# Substitutions in an antibody Fv against a MarR family regulator

The target is a MarR family transcriptional regulator from Enterobacteriaceae: MDINKQQLQVLRRIANGEQVFQEKDGFRWSEDAGGQVCTAPVKKLVEMNLVRIAKVKGGTILRCAVTQEGSNYLKNK

The starting Fv, with heavy (HC) and light (LC) chains each numbered sequentially: VH: QVQLVQSGAEVKKPGASVKVSCKAFGYTFTDSDIHWVRQAPGQGLEWVGWIYPGDGSTRYAQKFQGRVTMTRDTSISTAYMELSRLRSDDTAVYYCARYDYTDPTLTVSWGQGTMVTVSS VL: DIQMTQSPSSVSASVGDRVTIACQASQYIFYLLNWYQQRPGKAPQLLIYKASNLQSGVPSRFSGSGSGTDFTLTINSLQPEDFATYYCQQDFDDPLTFGGGTKLEIK

This is the structural model for those sequences.
Amino acid sequence: MDINKQQLQVLRRIANGEQVFQEKDGFRWSEDAGGQVCTAPVKKLVEMNLVRIAKVKGGTILRCAVTQEGSNYLKNK
Amino acid sequence: QVQLVQSGAEVKKPGASVKVSCKAFGYTFTDSDIHWVRQAPGQGLEWVGWIYPGDGSTRYAQKFQGRVTMTRDTSISTAYMELSRLRSDDTAVYYCARYDYTDPTLTVSWGQGTMVTVSS
Amino acid sequence: DIQMTQSPSSVSASVGDRVTIACQASQYIFYLLNWYQQRPGKAPQLLIYKASNLQSGVPSRFSGSGSGTDFTLTINSLQPEDFATYYCQQDFDDPLTFGGGTKLEIK
């Protein structure tokens, strides 16, 4: 199943190490990465198991990481 | 083996404060969050907050903000929770728990609990 | 704060039965949901993390499913040691709230 152009760009940015963190009921790029809301594409990528959510020590910061399936998807594009 | 050993039961009067300790064994104390969770008699689990012993940062549930203080002493691998201005509805077992977020897994280890009774 | 609603609040069952416990979050929490077992007089124990992953040492008769807002714990072929209270907990956003619990009693 394919993802759209926006979702693909988000997947690539996460794979390249740009950070996403949770804010309220959604997700946002870190300020270094522009600070824009990215909730909808992140939600879709997680639903497709191309991205996973990692919780880090020091409590409440959720980060996104590319899964093995997400890495494989990018290699085929 | 991970072990959390809590201080003994406490009986307090309304208006007093209580400080519960939680000594950690079997892991690097500064590497994992310590959560505090309480349970009133016959009731469910209620999250109080967490402390990260690595830098001392904390987060408290809003209902406890202003009455709870979580601290740690890294030299003796011990976390503390202090609850002030005690009321009868603070009567509960207070648990500390180590939440080890080793991505992609989570491991949770619990202390034995500390009964705090608040009565006039 | 994210409200976690468990149902039923109690269930009566026999050894060998299959039991299903539901947990609903008041907002989307992805798969960030833990399940705990608490035997009387004991501290809780983690059974399942991230909705469906069994903690080491947990018997395979326990399983978890769901994502988003609706989650289920299933216990197949109940054993005597399974009679306890079960709690869900969302692990998405502070405060990390628990459900109200489901007490599983012997029939």
């Amino acid at each position: 199943m394919d993802i759209n152009k926006q979702q693909l760009q988000v997947l690539r940015r996460i794979a390249n190490g740009e950070q996403v963190f949770q804010e309220k009921d959604g997700f946002r790029w870190s300020e270094d990465a522009g600070g824009q809301v990215c909730t909808a594409p992140v939600k879709k990528l997680v639903e497709m198991n191309l991205v996973r959510i990692a919780k880090v020590k020091g409590g409440t910061i959720l980060r996104c990481a590319v899964t093995q399936e997400g890495s494989n998807y990018l290699k085929n594009k | 083996q991970v072990q959390l050993v809590q201080s003994g039961a406490e009986v307090k009067k309304p208006g007093a404060s209580v400080k519960v300790s939680c000594k950690a064994f079997g892991y690097t104390f500064t590497d994992s969050d310590i959560h505090w969770v309480r349970q009133a008699p016959g009731q469910g689990l209620e999250w109080v907050g967490w402390i990260y012993p690595g830098d001392g940062s904390t987060r408290y549930a809003q209902k406890f903000q202003g009455r709870v203080t979580m601290t740690r002493d890294t030299s003796i691998s011990t976390a503390y929770m202090e609850l002030s201005r005690l009321r009868s509805d603070d009567t509960a077992v207070y648990y500390c728990a180590r939440y080890d977020y080793t991505d992609p897994t989570l491991t949770v280890s619990w202390g034995q609990g500390t009964m705090v009774t608040v009565s006039s | 704060d994210i409200q976690m609603t468990q149902s039923p609040s109690s269930v009566s069952a026999s050894v060998g039965d299959r039991v299903t416990i539901a947990c609903q979050a008041s907002q989307y929490i992805f798969y960030l949901l833990n399940w705990y077992q608490q035997r009387p007089g004991k501290a809780p124990q983690l059974l399942i993390y991230k909705a469906s992953n069994l903690q080491s040492g947990v018997p395979s008769r326990f399983s978890g499913s769901g994502s988003g807002t609706d989650f289920t714990l299933t216990i197949n072929s109940l054993q005597p040691e399974d009679f306890a209270t079960y709690y869900c907990q969302q692990d998405f956003d502070d405060p990390l709230t628990f459900g109200g619990g489901t007490k599983l009693e012997i029939k």

Every structure and binding effect here is computationally predicted, not measured.

## Trial 1: HC T to I at position 107, LC Y to I at position 31

LC Y31 rests against target V46 and hydrogen-bonds to the I53 backbone, while HC T107 has no consistent contact. The variant is predicted to perform far worse than the current lead, the starting design. No reliable pose emerges, possibly because isoleucine cannot supply tyrosine's hydrogen bond.

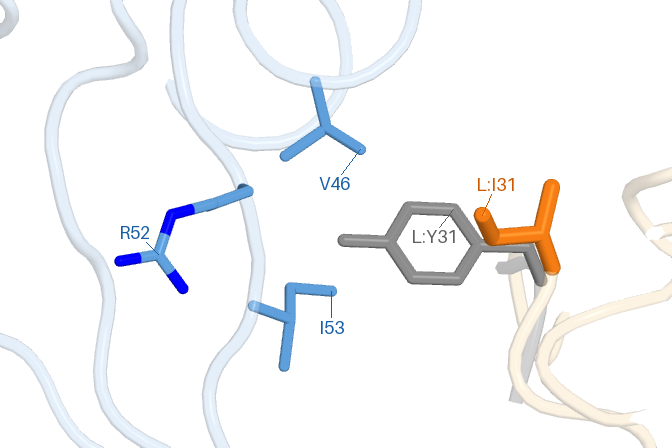
LC Y (gray) to I (orange) at position 31, overlaid on the earlier pose, with target V46, R52 and I53 in blue. The close-ups each come from a single predicted structure, whose polar contacts are dashed; the description keeps to bonds found in a majority of the models.

## Trial 2: HC R to T at position 59, HC D to Y at position 103

HC R59 grazes target T60, and HC D103 forms a salt bridge with target R52. In silico, these substitutions should sharply lower affinity. The binding geometry is uncertain, but leaving R52 without an acidic partner is a plausible cost.

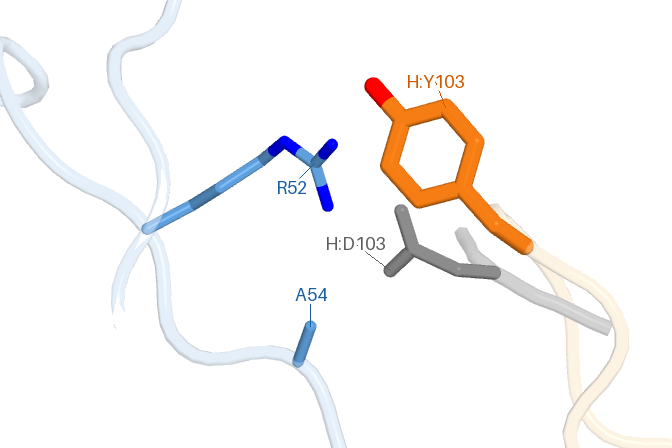
HC D to Y at position 103, overlaid beside target R52 and A54.

## Trial 3: HC R to G at position 59, LC F to W at position 30

HC R59 only brushes the target, whereas LC F30 nestles among target F27, K43, V46 and I53. Checked computationally, this looks like a downgrade. The new contacts are unresolved, though tryptophan may be too bulky for that largely hydrophobic patch.

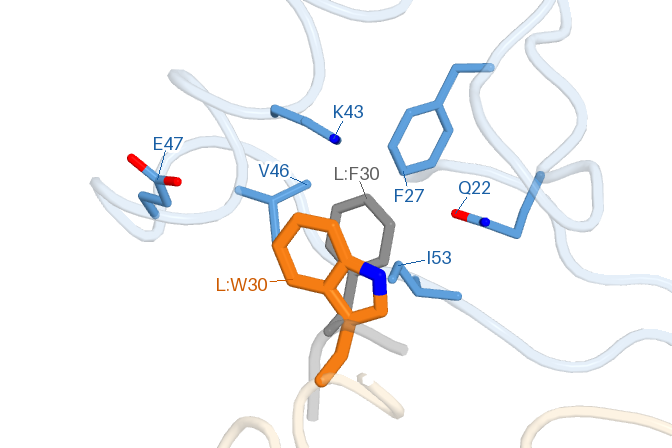
LC F to W at position 30, with target F27, K43, V46 and I53.

## Trial 4: LC F to W at position 30, LC D to N at position 93

The same LC F30 substitution now accompanies one at LC D93, which skims target Q22 and K24. Predicted binding is greatly reduced, with no dependable pose. Tryptophan is the shared suspect, although neither trial isolates it.

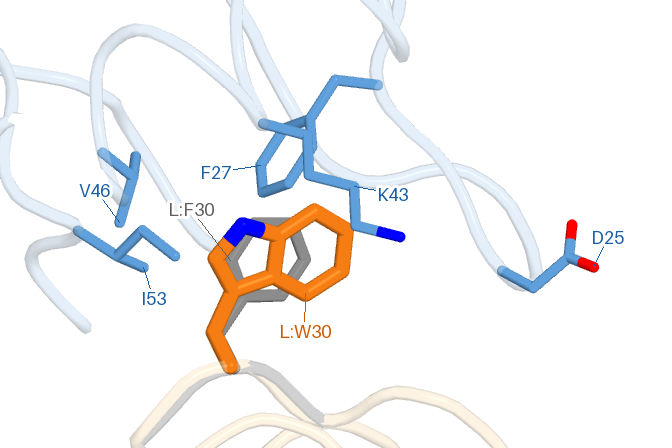
LC F to W at position 30, overlaid near target F27, V46 and I53.

## Trial 5: LC Y to P at position 31, LC L to I at position 96

LC Y31 engages target V46 and I53, while LC L96 hardly reaches target K55. In the model, this variant performs far worse than the current lead. Its placement is unclear; proline lacks the hydroxyl and may also distort CDR-L1.

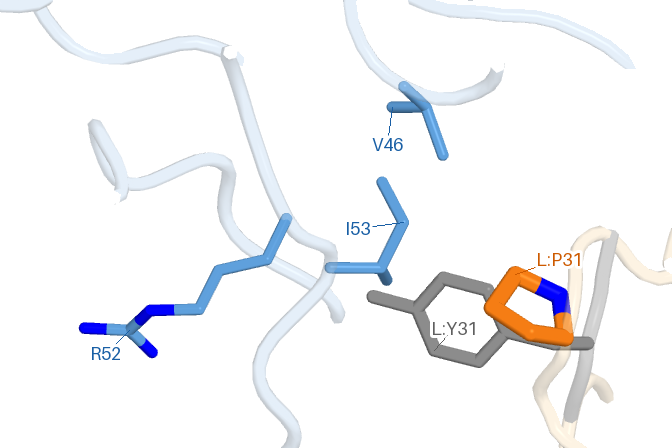
LC Y to P at position 31, with target V46, R52 and I53.

## Trial 6: LC F to R at position 30, LC L to D at position 32

LC F30 and L32 both lie against target I53 in the hydrophobic patch. Affinity is expected to fall steeply. There is no trustworthy pose, but burying two charges against nonpolar surface would probably be costly.

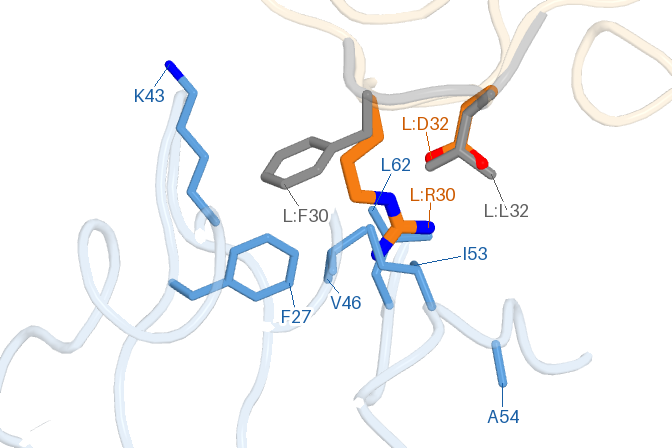
LC F to R at position 30 and L to D at position 32, overlaid near target F27, I53 and L62.

## Trial 7: HC S to A at position 32, LC D to G at position 91

HC S32 makes no lasting contact. LC D91 holds target K55 through packing, a salt bridge and a backbone hydrogen bond. In silico, this looks like a major downgrade. The complex is poorly defined, plausibly because glycine removes the charge and loosens CDR-L3.

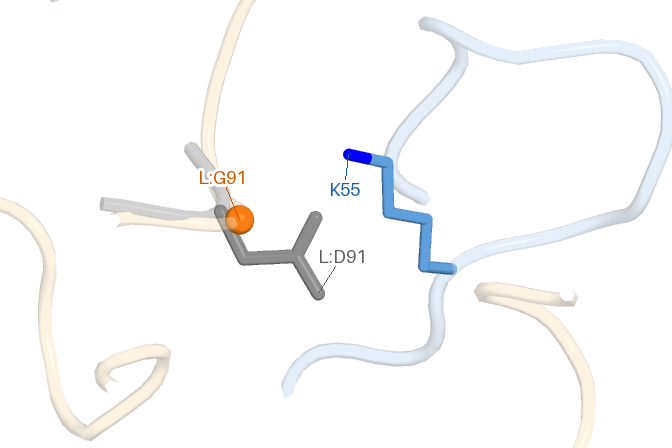
LC D to G at position 91, overlaid beside target K55.

## Trial 8: HC Y to F at position 101, LC F to M at position 30

HC Y101 leans on target K55, and LC F30 fills the hydrophobic patch. Following these substitutions, modelled binding is much weaker. Without a reliable pose, the missing hydroxyl and the trade of a flat ring for flexible methionine both remain possible causes.

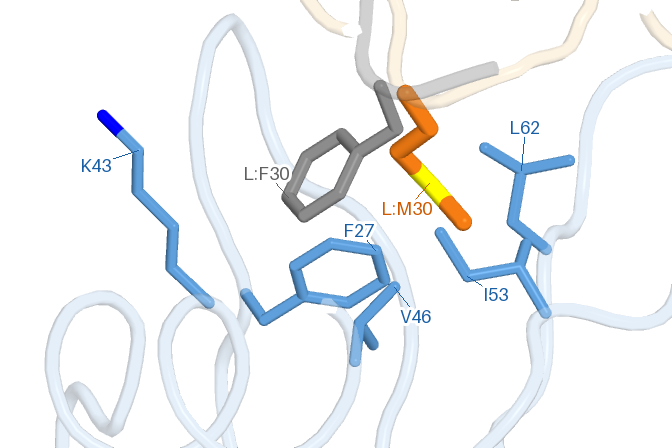
LC F to M at position 30, overlaid near target F27, V46 and I53.

## Trial 9: HC P to D at position 104, LC F to W at position 92

HC P104 has no stable contact, while LC F92 sits against target Q22, D25 and L62. The variant is predicted to outperform the current lead, and both substitutions carry forward.

HC D104 packs against target R52 and takes over its salt bridge from HC D103. LC W92 keeps the old contacts, adds target G26 and F27, and hydrogen-bonds through its backbone to Q22. LC K50 also gains a hydrogen bond to the target's I53 backbone. The broader ring, a better-placed acid or both could explain the gain.

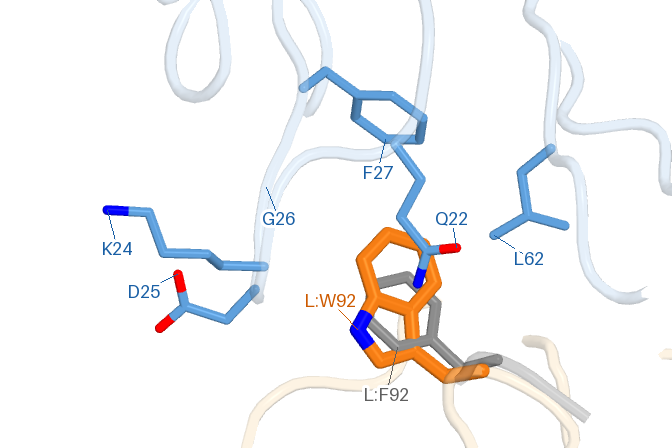
LC F to W at position 92, with target Q22, D25, G26, F27 and L62.

## Trial 10: HC D to N at position 31, LC W to L at position 92

HC D31 grazes target K57, while LC W92 spreads across the target's Q22 to F27 stretch and L62. In silico, affinity should drop substantially. No clear pose results, and leucine is probably too small to cover that surface.

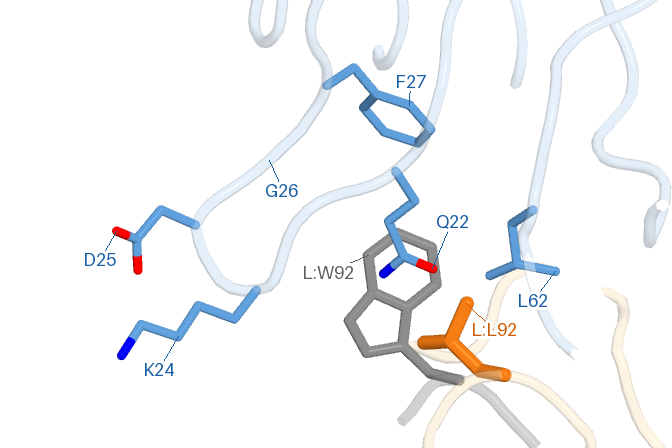
LC W to L at position 92, with target Q22, F27 and L62.

## Trial 11: LC F to Y at position 30, LC Y to W at position 31

LC F30 and Y31 both contact target V46 and I53. The prediction points to a severe downgrade, with uncertain geometry. Aromatic character alone seems insufficient: one substitution brings a hydroxyl to nonpolar surface, and the other exchanges a hydroxyl for bulk.

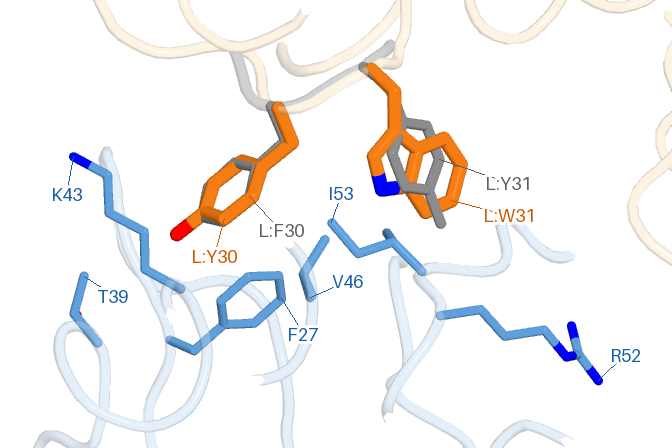
LC F to Y at position 30 and Y to W at position 31, overlaid near target V46 and I53.

## Trial 12: HC D to S at position 104, LC Y to I at position 31

HC D104 pairs with target R52, and LC Y31 bonds to the neighbouring I53 backbone. Computed binding is greatly reduced. The contacts cannot be assigned, but the pair likely removes two polar anchors from one target strand.

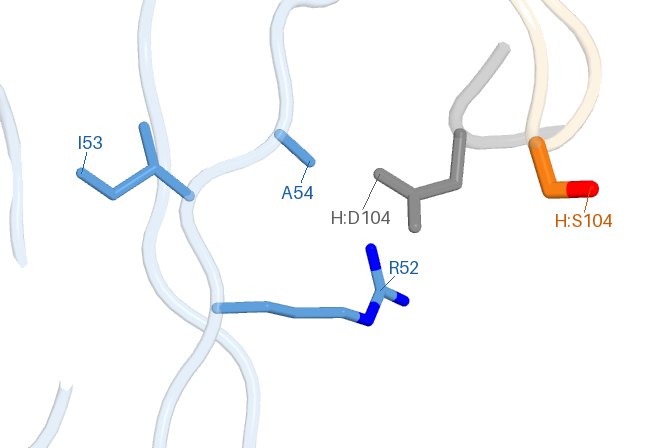
HC D to S at position 104, overlaid beside target R52, I53 and A54.

## Trial 13: LC Q to Y at position 27, LC W to K at position 92

LC Q27 brushes target D25, in the loop that LC W92 covers. The modelled variant fares far worse than the current lead. It has no convincing pose, perhaps because slender, charged lysine cannot replace a broad ring.

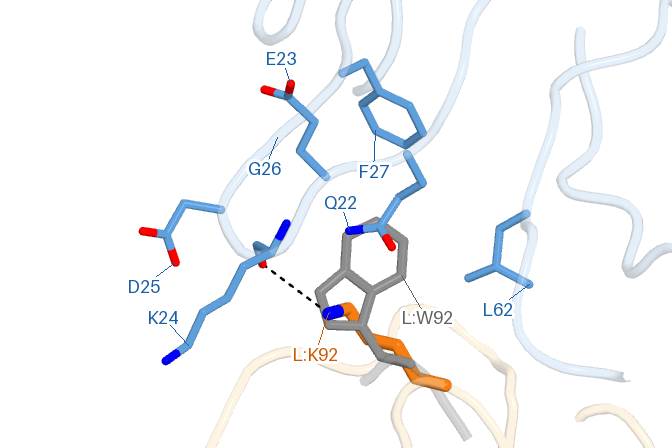
LC W to K at position 92, with target Q22, D25 and F27.

## Trial 14: LC F to D at position 30, LC Y to I at position 31

LC F30 and Y31 together cover target V46 and I53. In silico, replacing them should lower affinity drastically. The pose is unresolved; a charge facing the hydrophobic patch and a missing hydrogen bond could both contribute.

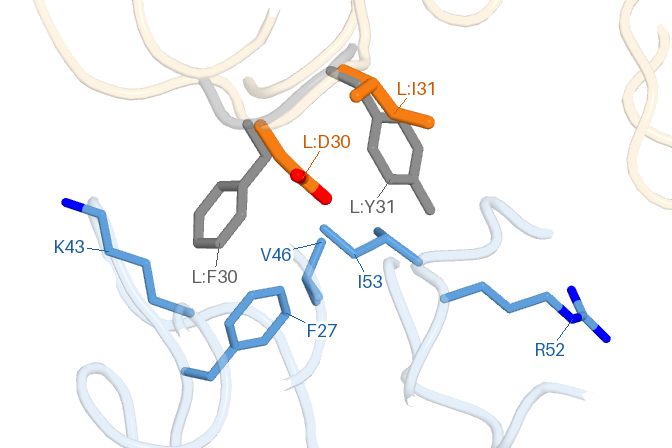
LC F to D at position 30 and Y to I at position 31, overlaid near target V46 and I53.

## Trial 15: LC Y to D at position 28, LC W to L at position 92

LC Y28 lies along target K43 and hydrogen-bonds to E47, while LC W92 covers the target's D25 loop. Computationally, this looks like a large downgrade. Placement is unreliable, and leucine is again a suspect, as in trial 10.

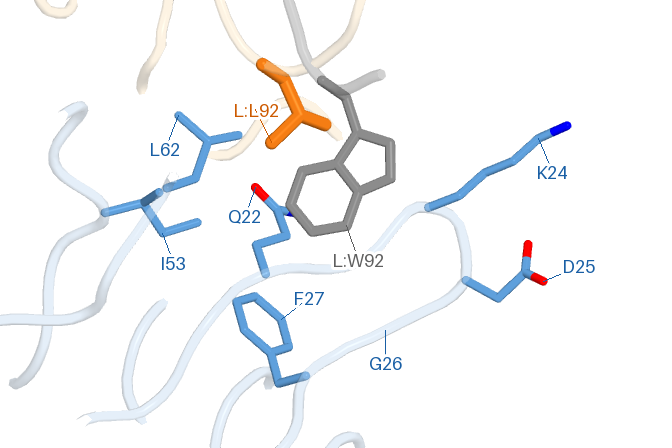
LC W to L at position 92, with target Q22, D25 and L62.

## Trial 16: HC Y to Q at position 52, LC Y to E at position 28

HC Y52 rests on target G58, and LC Y28 contacts target K43 and E47. Predicted binding is essentially unaltered, so the current lead stays. HC Q52 only skims target K57 and G58, LC E28 forms a salt bridge with target K43, and LC F30 loses target V46. The new charge pair may offset the lost contacts, or neither tyrosine may matter much.

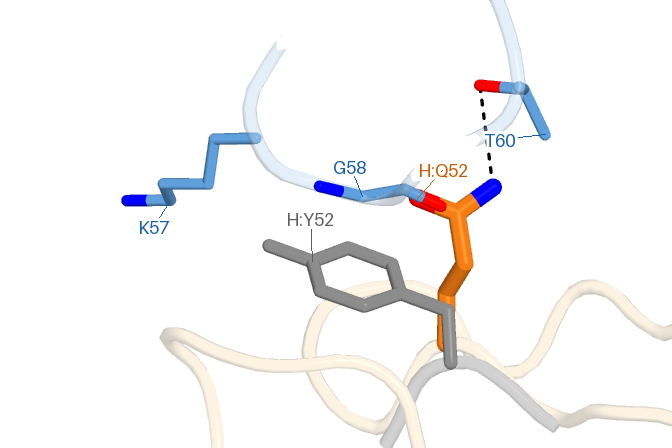
HC Y to Q at position 52, with target K57, G58 and T60.

## Trial 17: LC W to H at position 92, LC D to T at position 93

LC W92 packs broadly around target Q22 and F27, while LC D93 lightly touches target Q22 and K24. The variant is predicted to fall far short of the current lead. No firm pose appears, and histidine's smaller, more polar ring may cover too little.

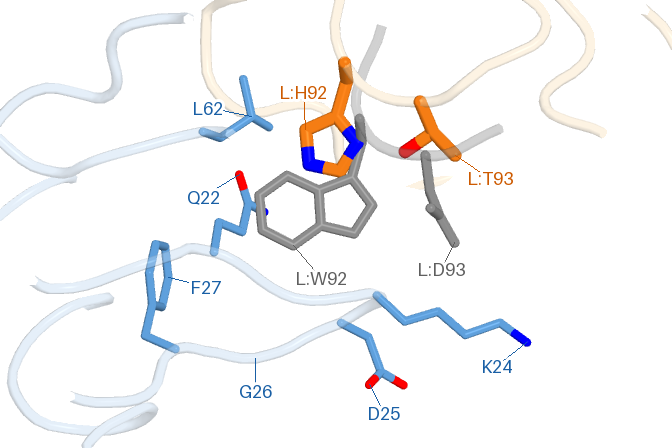
LC W to H at position 92 and D to T at position 93, with target Q22, K24 and F27.

## Trial 18: HC D to T at position 33, HC Y to V at position 52

HC D33 hydrogen-bonds to the target backbone at G58 and G59, and HC Y52 sits against G58. In silico, these substitutions should raise affinity greatly, and both are kept.

HC T33 retains the G58 bond, while HC V52 just reaches target T60. HC Y101 gains packing with target G59 and LC W92 with target K24, although LC K50 loses its I53 bond. Less bulk and charge may let the target's glycine loop settle better, but neither substitution can be credited alone.

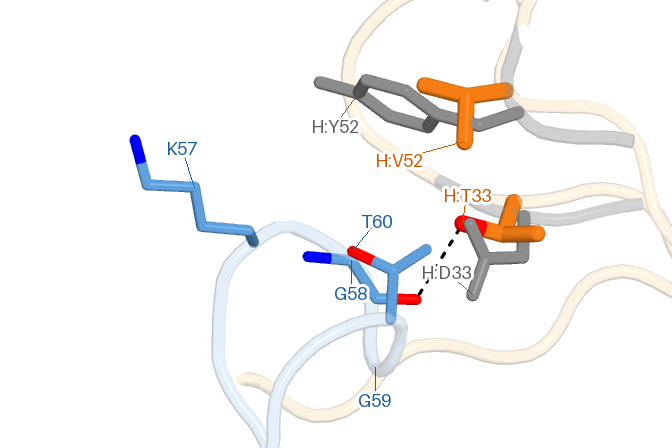
HC D to T at position 33 and Y to V at position 52, with target K57 through T60.

## The resulting design

The trial 18 variant is the overall best, with a confidently modelled interface and far better predicted binding than the start: VH: QVQLVQSGAEVKKPGASVKVSCKAFGYTFTDSTIHWVRQAPGQGLEWVGWIVPGDGSTRYAQKFQGRVTMTRDTSISTAYMELSRLRSDDTAVYYCARYDYTDDTLTVSWGQGTMVTVSS VL: DIQMTQSPSSVSASVGDRVTIACQASQYIFYLLNWYQQRPGKAPQLLIYKASNLQSGVPSRFSGSGSGTDFTLTINSLQPEDFATYYCQQDWDDPLTFGGGTKLEIK

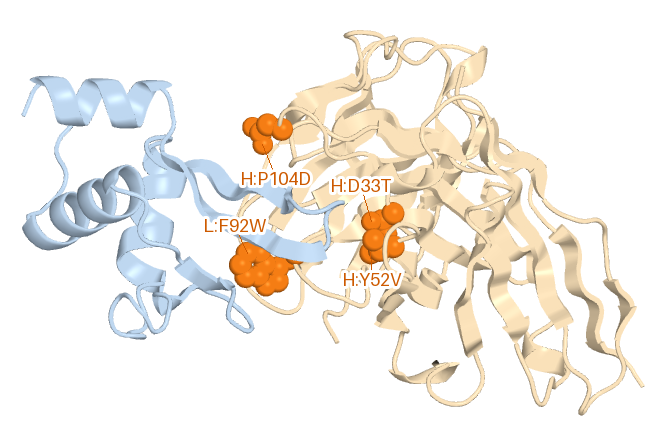
The whole complex, with the target pale blue, the binder pale orange and the substituted side chains as orange spheres.

The predictions favor phenylalanine at LC 30 for the target's hydrophobic patch, tyrosine at LC 31 for its I53 backbone, and tryptophan at LC 92 for its Q22 to F27 stretch. They also favor acids at LC 91 and HC 104, facing target K55 and R52 respectively. Around the target's glycine loop, they prefer compact HC T33 and V52 together, with HC Y101 supplying packing.

Since every substitution comes paired, individual preferences remain inferences. With that caveat, the predictions argue against replacing LC F30 or Y31 even with other aromatics, shrinking LC W92, or leaving target R52 or K55 without an acidic partner.